# Mutating a nanobody against a bacterial DUF4258 protein

The starting design was a nanobody (VHH) that sat against strands and loops of its target, a bacterial DUF4258 domain-containing protein. All structures and binding effects described here were predicted, and none was measured.

Target sequence: MAEQKELNRVKLIISEDTRHLMEKRHILDEDIQRVINYAEATGSKLLIRHTGHYLAYHRPVSVTYWVEYLPRDDGFMVYNTYSHRMEINEEVKE

Starting nanobody: QVQLAETGGGLVQPGGARTLSCAASESNFGDLILGWYRQAPGKPRELVAEIDLSGGTIYGDSLKGRFTISRDNAANTVNLQMNNLAPEDTALYYCNAVRPNSRKARDYWGQGTQVTVSS

Predicted starting complex, target first:
Amino acid sequence: MAEQKELNRVKLIISEDTRHLMEKRHILDEDIQRVINYAEATGSKLLIRHTGHYLAYHRPVSVTYWVEYLPRDDGFMVYNTYSHRMEINEEVKE
Amino acid sequence: QVQLAETGGGLVQPGGARTLSCAASESNFGDLILGWYRQAPGKPRELVAEIDLSGGTIYGDSLKGRFTISRDNAANTVNLQMNNLAPEDTALYYCNAVRPNSRKARDYWGQGTQVTVSS
Repeated sequence: MAEQKELNRVKLIISEDTRHLMEKRHILDEDIQRVINYAEATGSKLLIRHTGHYLAYHRPVSVTYWVEYLPRDDGFMVYNTYSHRMEINEEVKE
Repeated sequence: QVQLAETGGGLVQPGGARTLSCAASESNFGDLILGWYRQAPGKPRELVAEIDLSGGTIYGDSLKGRFTISRDNAANTVNLQMNNLAPEDTALYYCNAVRPNSRKARDYWGQGTQVTVSS
């Protein structure tokens, strides 16, 4: 209940092409909203300098979701998204 | 502050073409993500096209192929070429800019230019 209210504050702007991509990849609005909510709350996001888009990821359970997005006046523009089950280890040396 | 001024609207016949232009007052124009939105009466404003810092583009539903967004950073302009126009393209067209390295979203909007498609 509380999580759903937080997710509802992350309004998505999704083109037809991106919606089709989400259907093919089995990625739900809520999956994207969890990533964006986490990234905006923690600041854990990257700037893709050559596009100006943010890139963020989050693994709420067992699937890692990646979202390329940008905050806008009317919500969050979603440019790309994908998922995987591999664990991301930011210190892979040693 | 970014100030945006649209030109190029007007009346056009079905099947016709039109180019909208938007001039920006900004010394760092190349740092902006630029776009066009439109709003028809009684409808929400919708994405028409957007172009990022590298020239990558996205388009609103069913507009790819008919509409082409481009930018000229030397002239501080973003343009929208519209082809094969139909009555459903009648709308107020807004220029939009976003500064991506902001901690908050900072959309800038022009006042809009009217495009009316009628026979």

Numbering is sequential along each chain, with no antibody scheme, and residues are the nanobody's unless labelled as the target's. Of the binding loops, CDR2 lay along target His50 to His53, while CDR3 reached target Leu70, Arg72 and Asp73. Glu50 and Asp107 formed salt bridges with target Arg72. Each trial was made from, and compared with, the best design so far, called the parent sequence.

Trial 1. Aspartate went in place of Ser54, which hydrogen-bonded to target His50, and serine in place of Asp107, which paired with target Arg72. The predicted effect was neutral, and neither mutation was kept. Asp54 retained a backbone bond to target His50, while Ser107 made no lasting contact. Why losing a salt bridge cost so little was unclear.

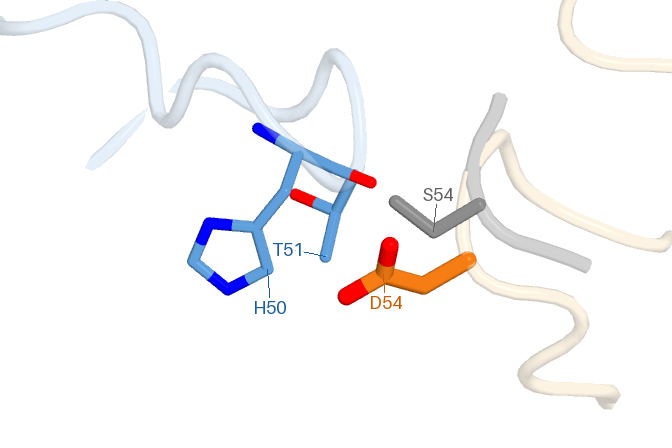
Aspartate in place of Ser54 near target His50 and Thr51, with the old side chain gray, the new orange and target residues blue. Each close-up shows one of several predicted models, with close polar atoms joined by dashes; the description keeps to bonds found in a majority of the models.

Trial 2. This variant had tyrosine in place of Ile33, glutamine in place of Asp52 and tryptophan in place of Val98. The originals touched, respectively, target Gly52, target Thr51 and His53, and target Leu70 and Arg72. By the model, it was far less likely to bind. The nanobody shifted, Tyr33 hydrogen-bonded to target Thr51 and His53, and Leu53 lost its hold on target Thr51 and Gly52. Three larger side chains may have crowded the interface.

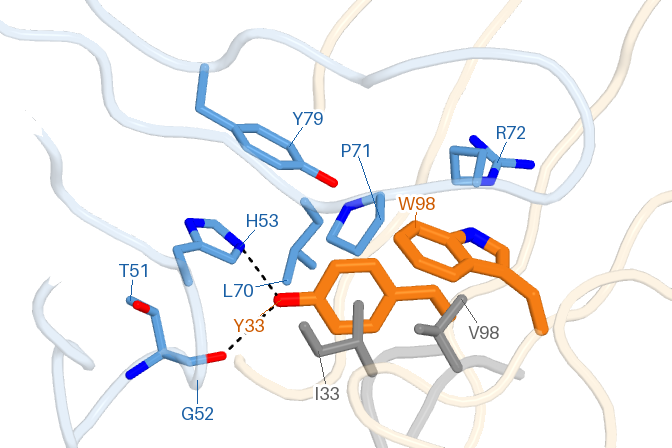
Tyrosine in place of Ile33 and tryptophan in place of Val98, with target Thr51, His53, Leu70 and Arg72.

Trial 3. Glycine went in place of Ser54, which lay against target His50, and leucine in place of Asn101, which grazed target Leu47 and Tyr54. The predicted effect was positive, and this became the parent sequence. Gly54 kept the backbone bond to target His50, and Leu101 settled against target Leu47. That hydrophobic pairing may have helped, though the mutations were not separated.

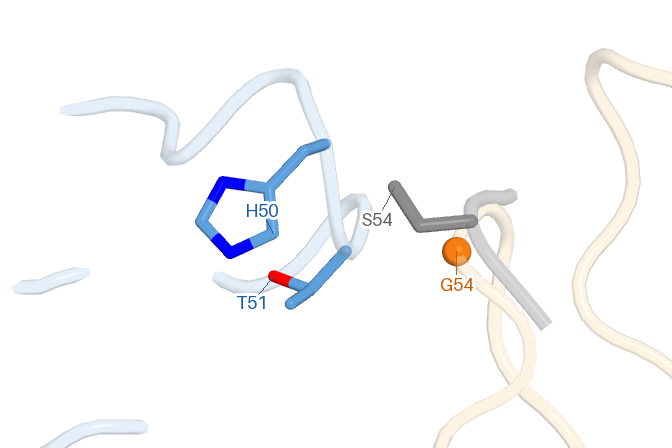
Glycine in place of Ser54, with target His50 and Thr51.

Trial 4. Lysine was tried in place of Ile33, which touched target Gly52, with leucine in place of Ile58, which covered target Met77 and Tyr79. The model rated binding less likely. Lys33 reached target His53, Leu70 and Tyr79, but Leu58 lost target Met77, and Leu53 lost its backbone bond to target Thr51. The long lysine may have displaced CDR2.

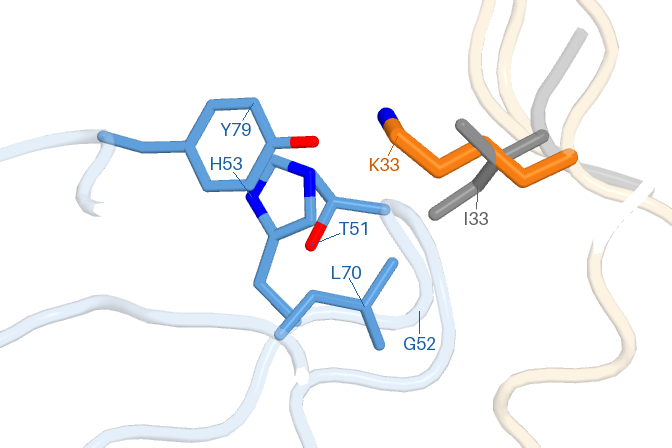
Lysine in place of Ile33, with target Gly52, His53, Leu70 and Tyr79.

Trial 5. Proline went in place of Leu53, whose backbone bonded to target Thr51, and phenylalanine in place of Asp107, which engaged target Arg72 and Asp73. The predicted effect was negative. Pro53 touched target Thr51 without that bond, and Phe107 rested on target Pro71 and Arg72 without a salt bridge. Proline lacks an amide hydrogen and phenylalanine lacks a charge, so either could have contributed.

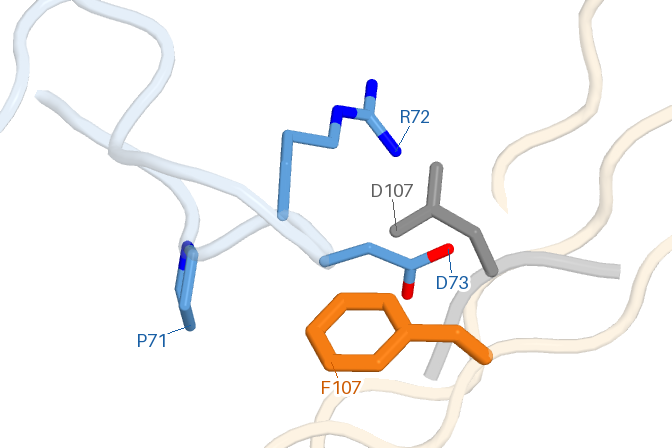
Phenylalanine in place of Asp107, with target Pro71, Arg72 and Asp73.

Trial 6. The only mutation was valine in place of Leu53, which contacted target Thr51 and Gly52. Predicted binding was about the same, and the parent sequence stood. Val53 lay against target His50 and Thr51 and preserved the backbone bond, suggesting that leucine's full length was unnecessary.

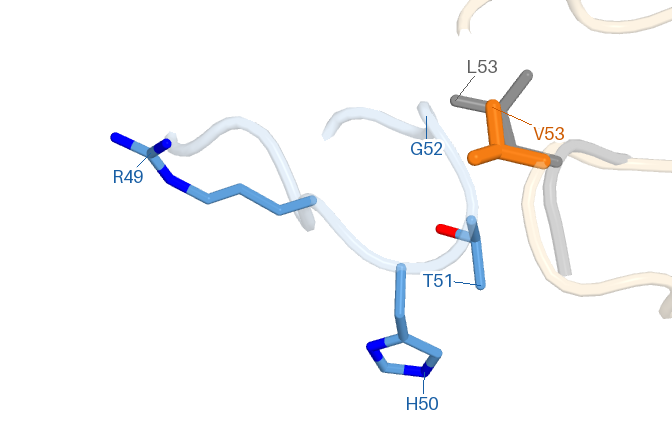
Valine in place of Leu53, with target Arg49 to Gly52.

Trial 7. Tyrosine went in place of Ile33, beside target Gly52, and isoleucine in place of Glu50, which bonded to target Arg72 and Tyr79. Binding became far less likely in the model, which could not place the nanobody reliably. Removing the charged partner of an arginine was a plausible cause, but so was the tyrosine's bulk.

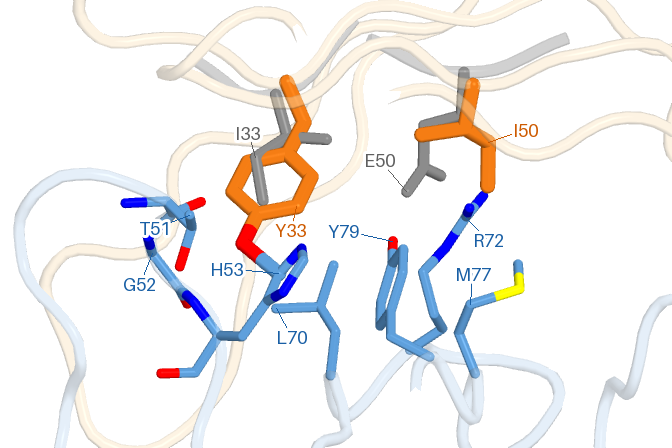
Tyrosine in place of Ile33 and isoleucine in place of Glu50, with target Gly52, Arg72 and Tyr79.

Trial 8. This trial put serine in place of Gly54, alanine in place of Ser102 and valine in place of Ala105. Gly54 shared a backbone bond with target His50, while the others only brushed target Tyr54 and Pro71, respectively. The variant was more likely to bind, by the model, and became the parent sequence. The restored Ser54 added a hydrogen bond to target His50, Ala102 had no stable partner, and Val105 reached target Leu70. Added hydrophobic contact may have helped, but no single mutation could be credited.

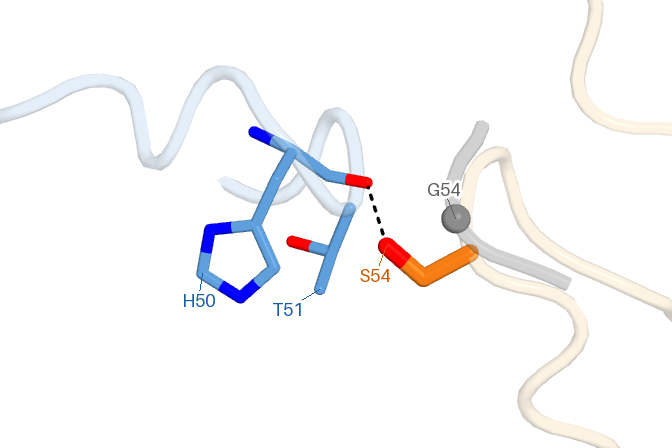
Serine in place of Gly54, with target His50 and Thr51.

Trial 9. Phenylalanine went in place of Asp52, which sat against target Thr51 and His53. The predicted effect was negative. The ring met target His53 and Tyr79, but Ile33 left target Gly52 and Leu53 lost its backbone bond. The space probably suited a shorter side chain.

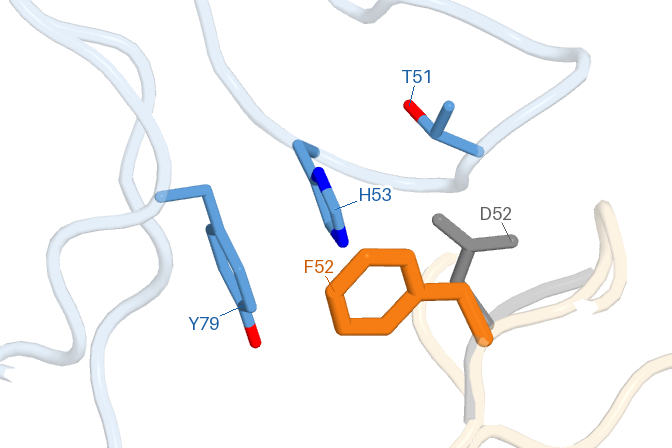
Phenylalanine in place of Asp52, with target Thr51, His53 and Tyr79.

Trial 10. Proline was tried in place of Glu50, the partner of target Arg72 and Tyr79. The predicted effect was strongly negative, and no dependable binding arrangement emerged. Proline could supply neither the salt bridge nor the side-chain hydrogen bond, and it may also have distorted the nanobody's strand.

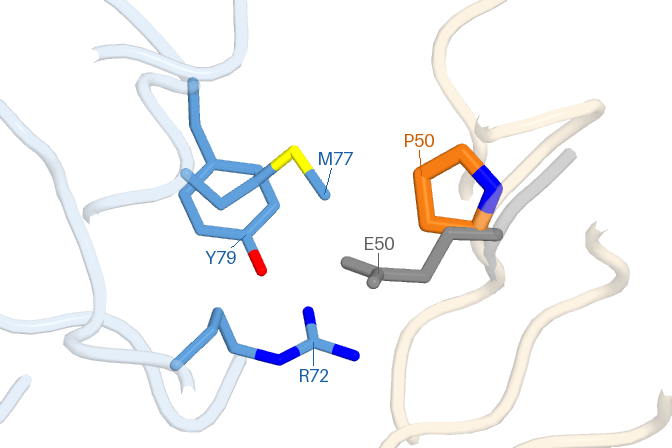
Proline in place of Glu50, overlaid on the parent's pose, with target Arg72, Met77 and Tyr79.

Trial 11. Leucine went in place of Asp52, proline in place of Leu53 and phenylalanine in place of Asp107. The first two positions lined target Thr51 to His53, and the third engaged target Arg72 and Asp73. The model judged binding far less likely. Leu52 kept similar contacts, but Pro53 lacked the backbone bond and Phe107 merely leaned on target Arg72. Nonpolar contact apparently made a poor substitute for polar bonds.

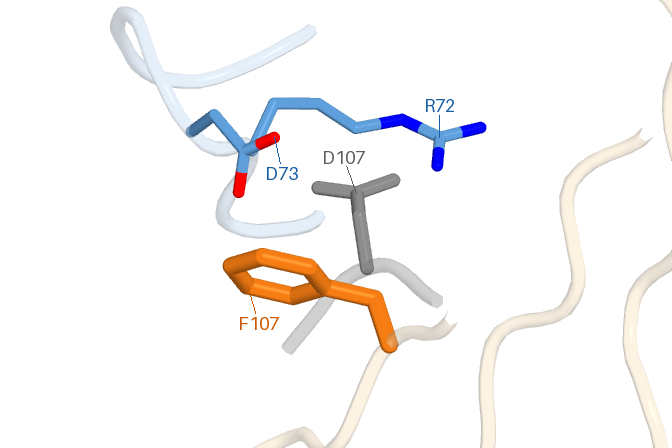
Phenylalanine in place of Asp107, with the parent overlaid on the new pose beside target Arg72 and Asp73.

Trial 12. The mutations were tryptophan in place of Glu50, serine in place of Ile58 and tyrosine in place of Pro100. Glu50 had bonded to target Arg72 and Tyr79, Ile58 had covered target Ser15, Met77 and Tyr79, and Pro100 had touched target Gly52 and Leu70. The predicted effect was strongly negative. No trustworthy pose resulted, as with both earlier replacements of Glu50, making its loss the leading suspect.

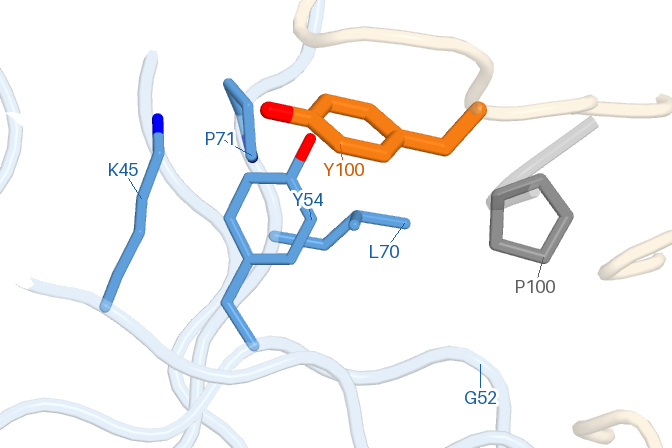
Tyrosine in place of Pro100, overlaid on the parent's pose, with target Gly52, Tyr54 and Leu70.

Trial 13. Asparagine went in place of Asp52 and phenylalanine in place of Leu53, both beside target Thr51, with glycine in place of Asp107, a partner of target Arg72. By the model, this design was far less likely to bind. Phe53 kept the backbone bond, but Asn52 lost target His53 and Gly107 retained only a backbone bond to target Asp73. Several losses probably added up.

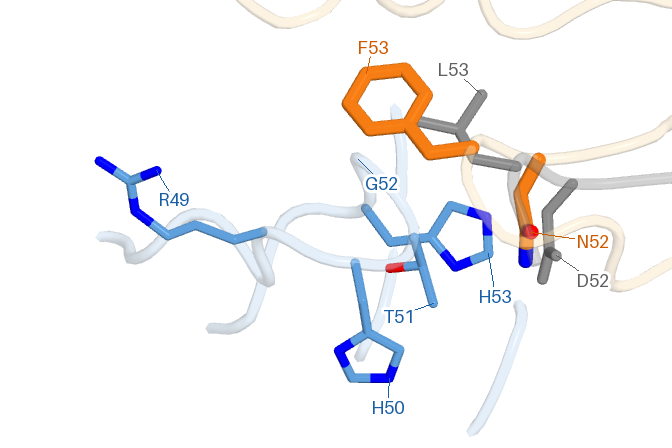
Phenylalanine in place of Leu53 and asparagine in place of Asp52, with target Arg49 to His53.

Trial 14. Tyrosine went in place of Ile58, which touched target Ser15, Met77 and Tyr79. The predicted effect was positive, giving a new parent sequence. Tyr58 rested on target Tyr79 alone, while the nanobody's Leu47 gained target Ile13 and Ser15, and Asp52 hydrogen-bonded to target His53. Pairing two aromatic rings may have seated the surrounding surface better.

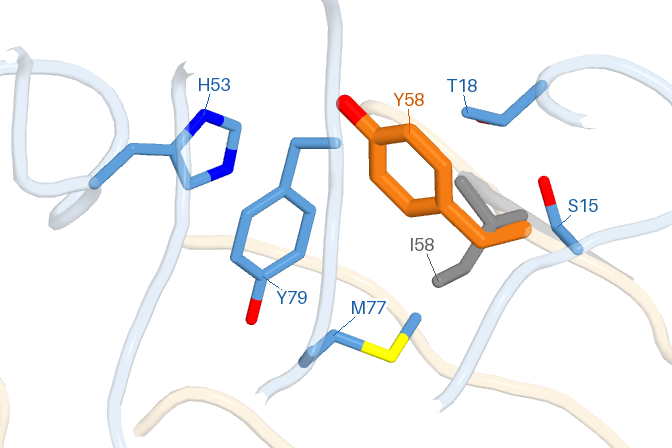
Tyrosine in place of Ile58, with target Ser15, His53, Met77 and Tyr79.

Trial 15. Threonine was tried in place of Ile33, which touched target Gly52, with glutamate in place of Asp52, which bonded to target His53. The predicted effect was strongly negative. Thr33 made no lasting contact, Glu52 only skimmed the surface, and Leu53 came away from target Thr51 and Gly52. Since charge was conserved, glutamate's extra length or the lost isoleucine contact was a likelier cause.

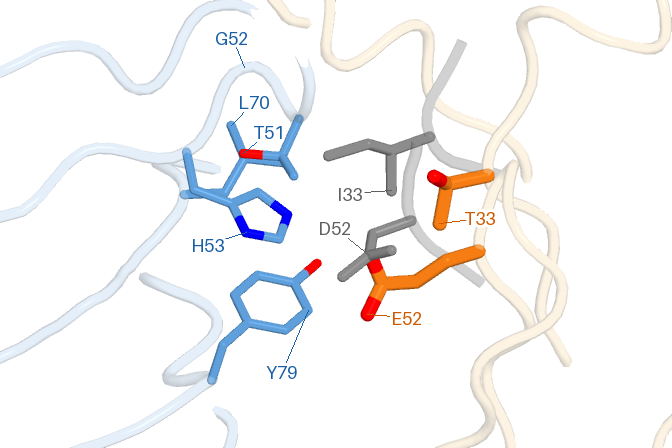
Glutamate in place of Asp52 and threonine in place of Ile33, with target Thr51 to His53.

Trial 16. Arginine went in place of Tyr58, which lay on target Tyr79, and phenylalanine in place of Tyr59, whose backbone bonded to target Glu16. The model found binding less likely. Both contacts survived, but Asp52, Leu53 and Ser62 each lost a hydrogen bond to the target. The pair of mutations may have unsettled CDR2.

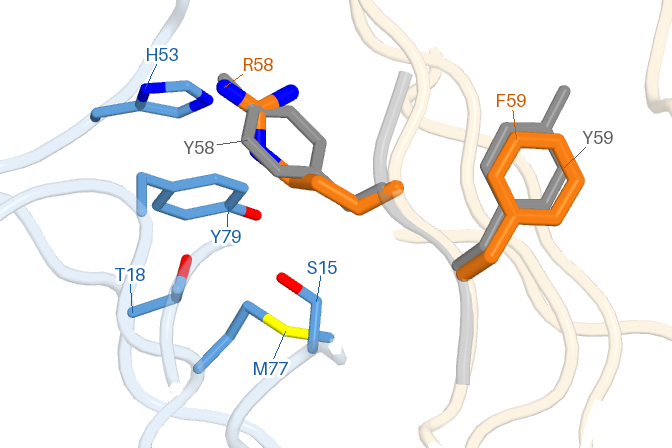
Arginine in place of Tyr58 and phenylalanine in place of Tyr59, with target Ser15, His53 and Tyr79.

Trial 17. Asparagine alone went in place of Tyr58, the neighbor of target Tyr79. The predicted effect was negative. Asn58 hydrogen-bonded to target Ser15 but no longer touched target Tyr79, suggesting that covering the ring was worth more than the new bond.

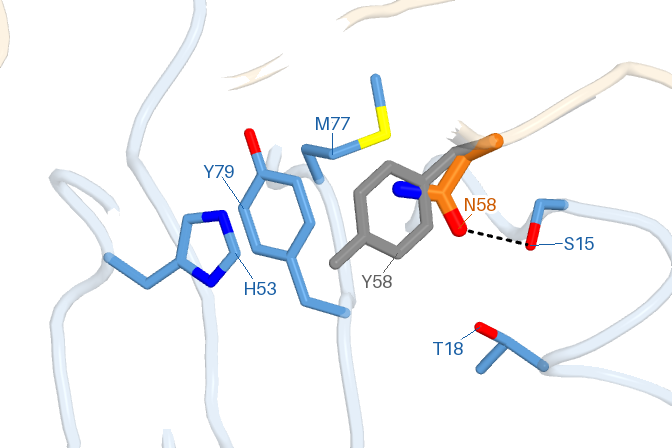
Asparagine in place of Tyr58, with target Ser15, Met77 and Tyr79.

Trial 18. This variant carried leucine in place of Ile33, tyrosine in place of Leu53 and alanine in place of Pro100. All three originals touched target Gly52, with Leu53 also bonding to target Thr51 and Pro100 reaching target Leu70. It was far less likely to bind, by the model. Leu33 and Tyr53 each gained a neighbor, but the backbone bond disappeared and Ala100 scarcely reached the target. The fit around target Gly52 probably depended on side-chain shape.

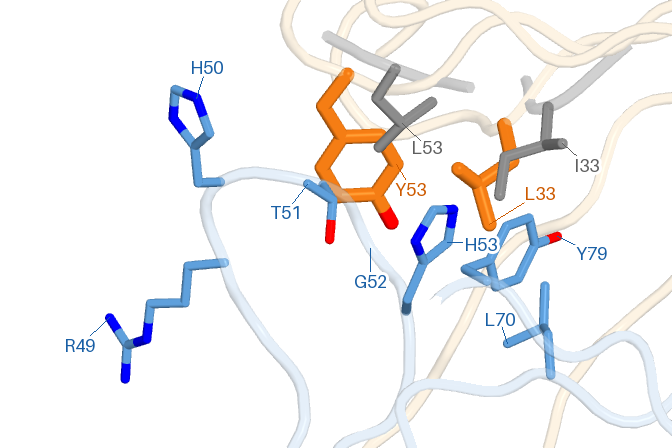
Tyrosine in place of Leu53 and leucine in place of Ile33, with target His50 to His53.

Trial 19. Threonine went in place of Leu101, which rested on target Leu47 and Arg49. The predicted effect was neutral, so leucine stayed. Thr101 hardly met either residue, suggesting that this packing was dispensable and might not explain the gain in trial 3.

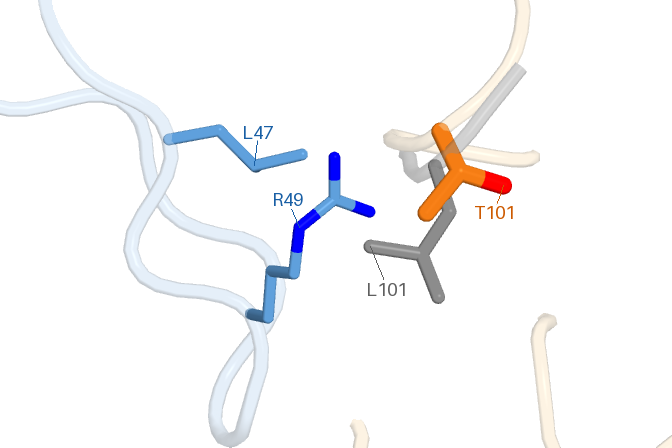
Threonine in place of Leu101, with target Leu47 and Arg49.

The best design came from trial 14 and was far more likely to bind than the start, by the model. It carried tyrosine in place of Ile58, leucine in place of Asn101, alanine in place of Ser102 and valine in place of Ala105.

Final nanobody: QVQLAETGGGLVQPGGARTLSCAASESNFGDLILGWYRQAPGKPRELVAEIDLSGGTYYGDSLKGRFTISRDNAANTVNLQMNNLAPEDTALYYCNAVRPLARKVRDYWGQGTQVTVSS

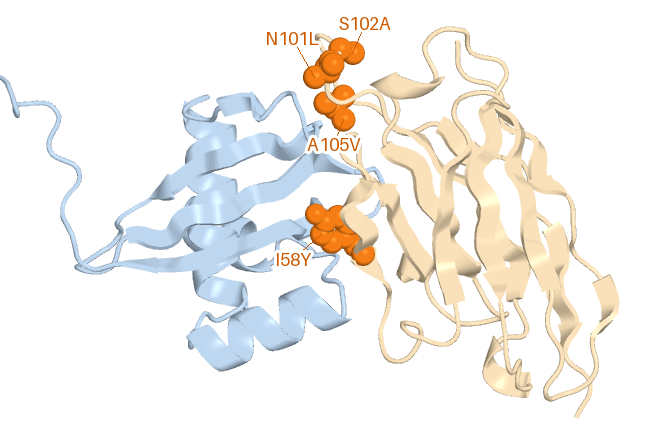
The final complex, with the target pale blue, the nanobody pale orange and side chains that differ from the start as orange spheres.

Against this target, the predictions favored glutamate at nanobody position 50 to engage target Arg72 and Tyr79, tyrosine at 58 against target Tyr79, and a short aspartate at 52 beside target His53. They favored keeping Ile33 and Pro100 against target Gly52, and Asp107 near target Arg72, though these were never changed alone and one variant tolerated serine at 107. Leucine or valine suited position 53, whose backbone bond to target Thr51 was lost in many poorer variants but also in a neutral one. Valine at 105, against target Leu70, accompanied a gain, while positions 54 and 101 allowed some variety. The predictions disfavored replacing Glu50, lengthening residue 52, putting a small polar residue at 58, and combinations that placed bulk at 33 or proline at 53.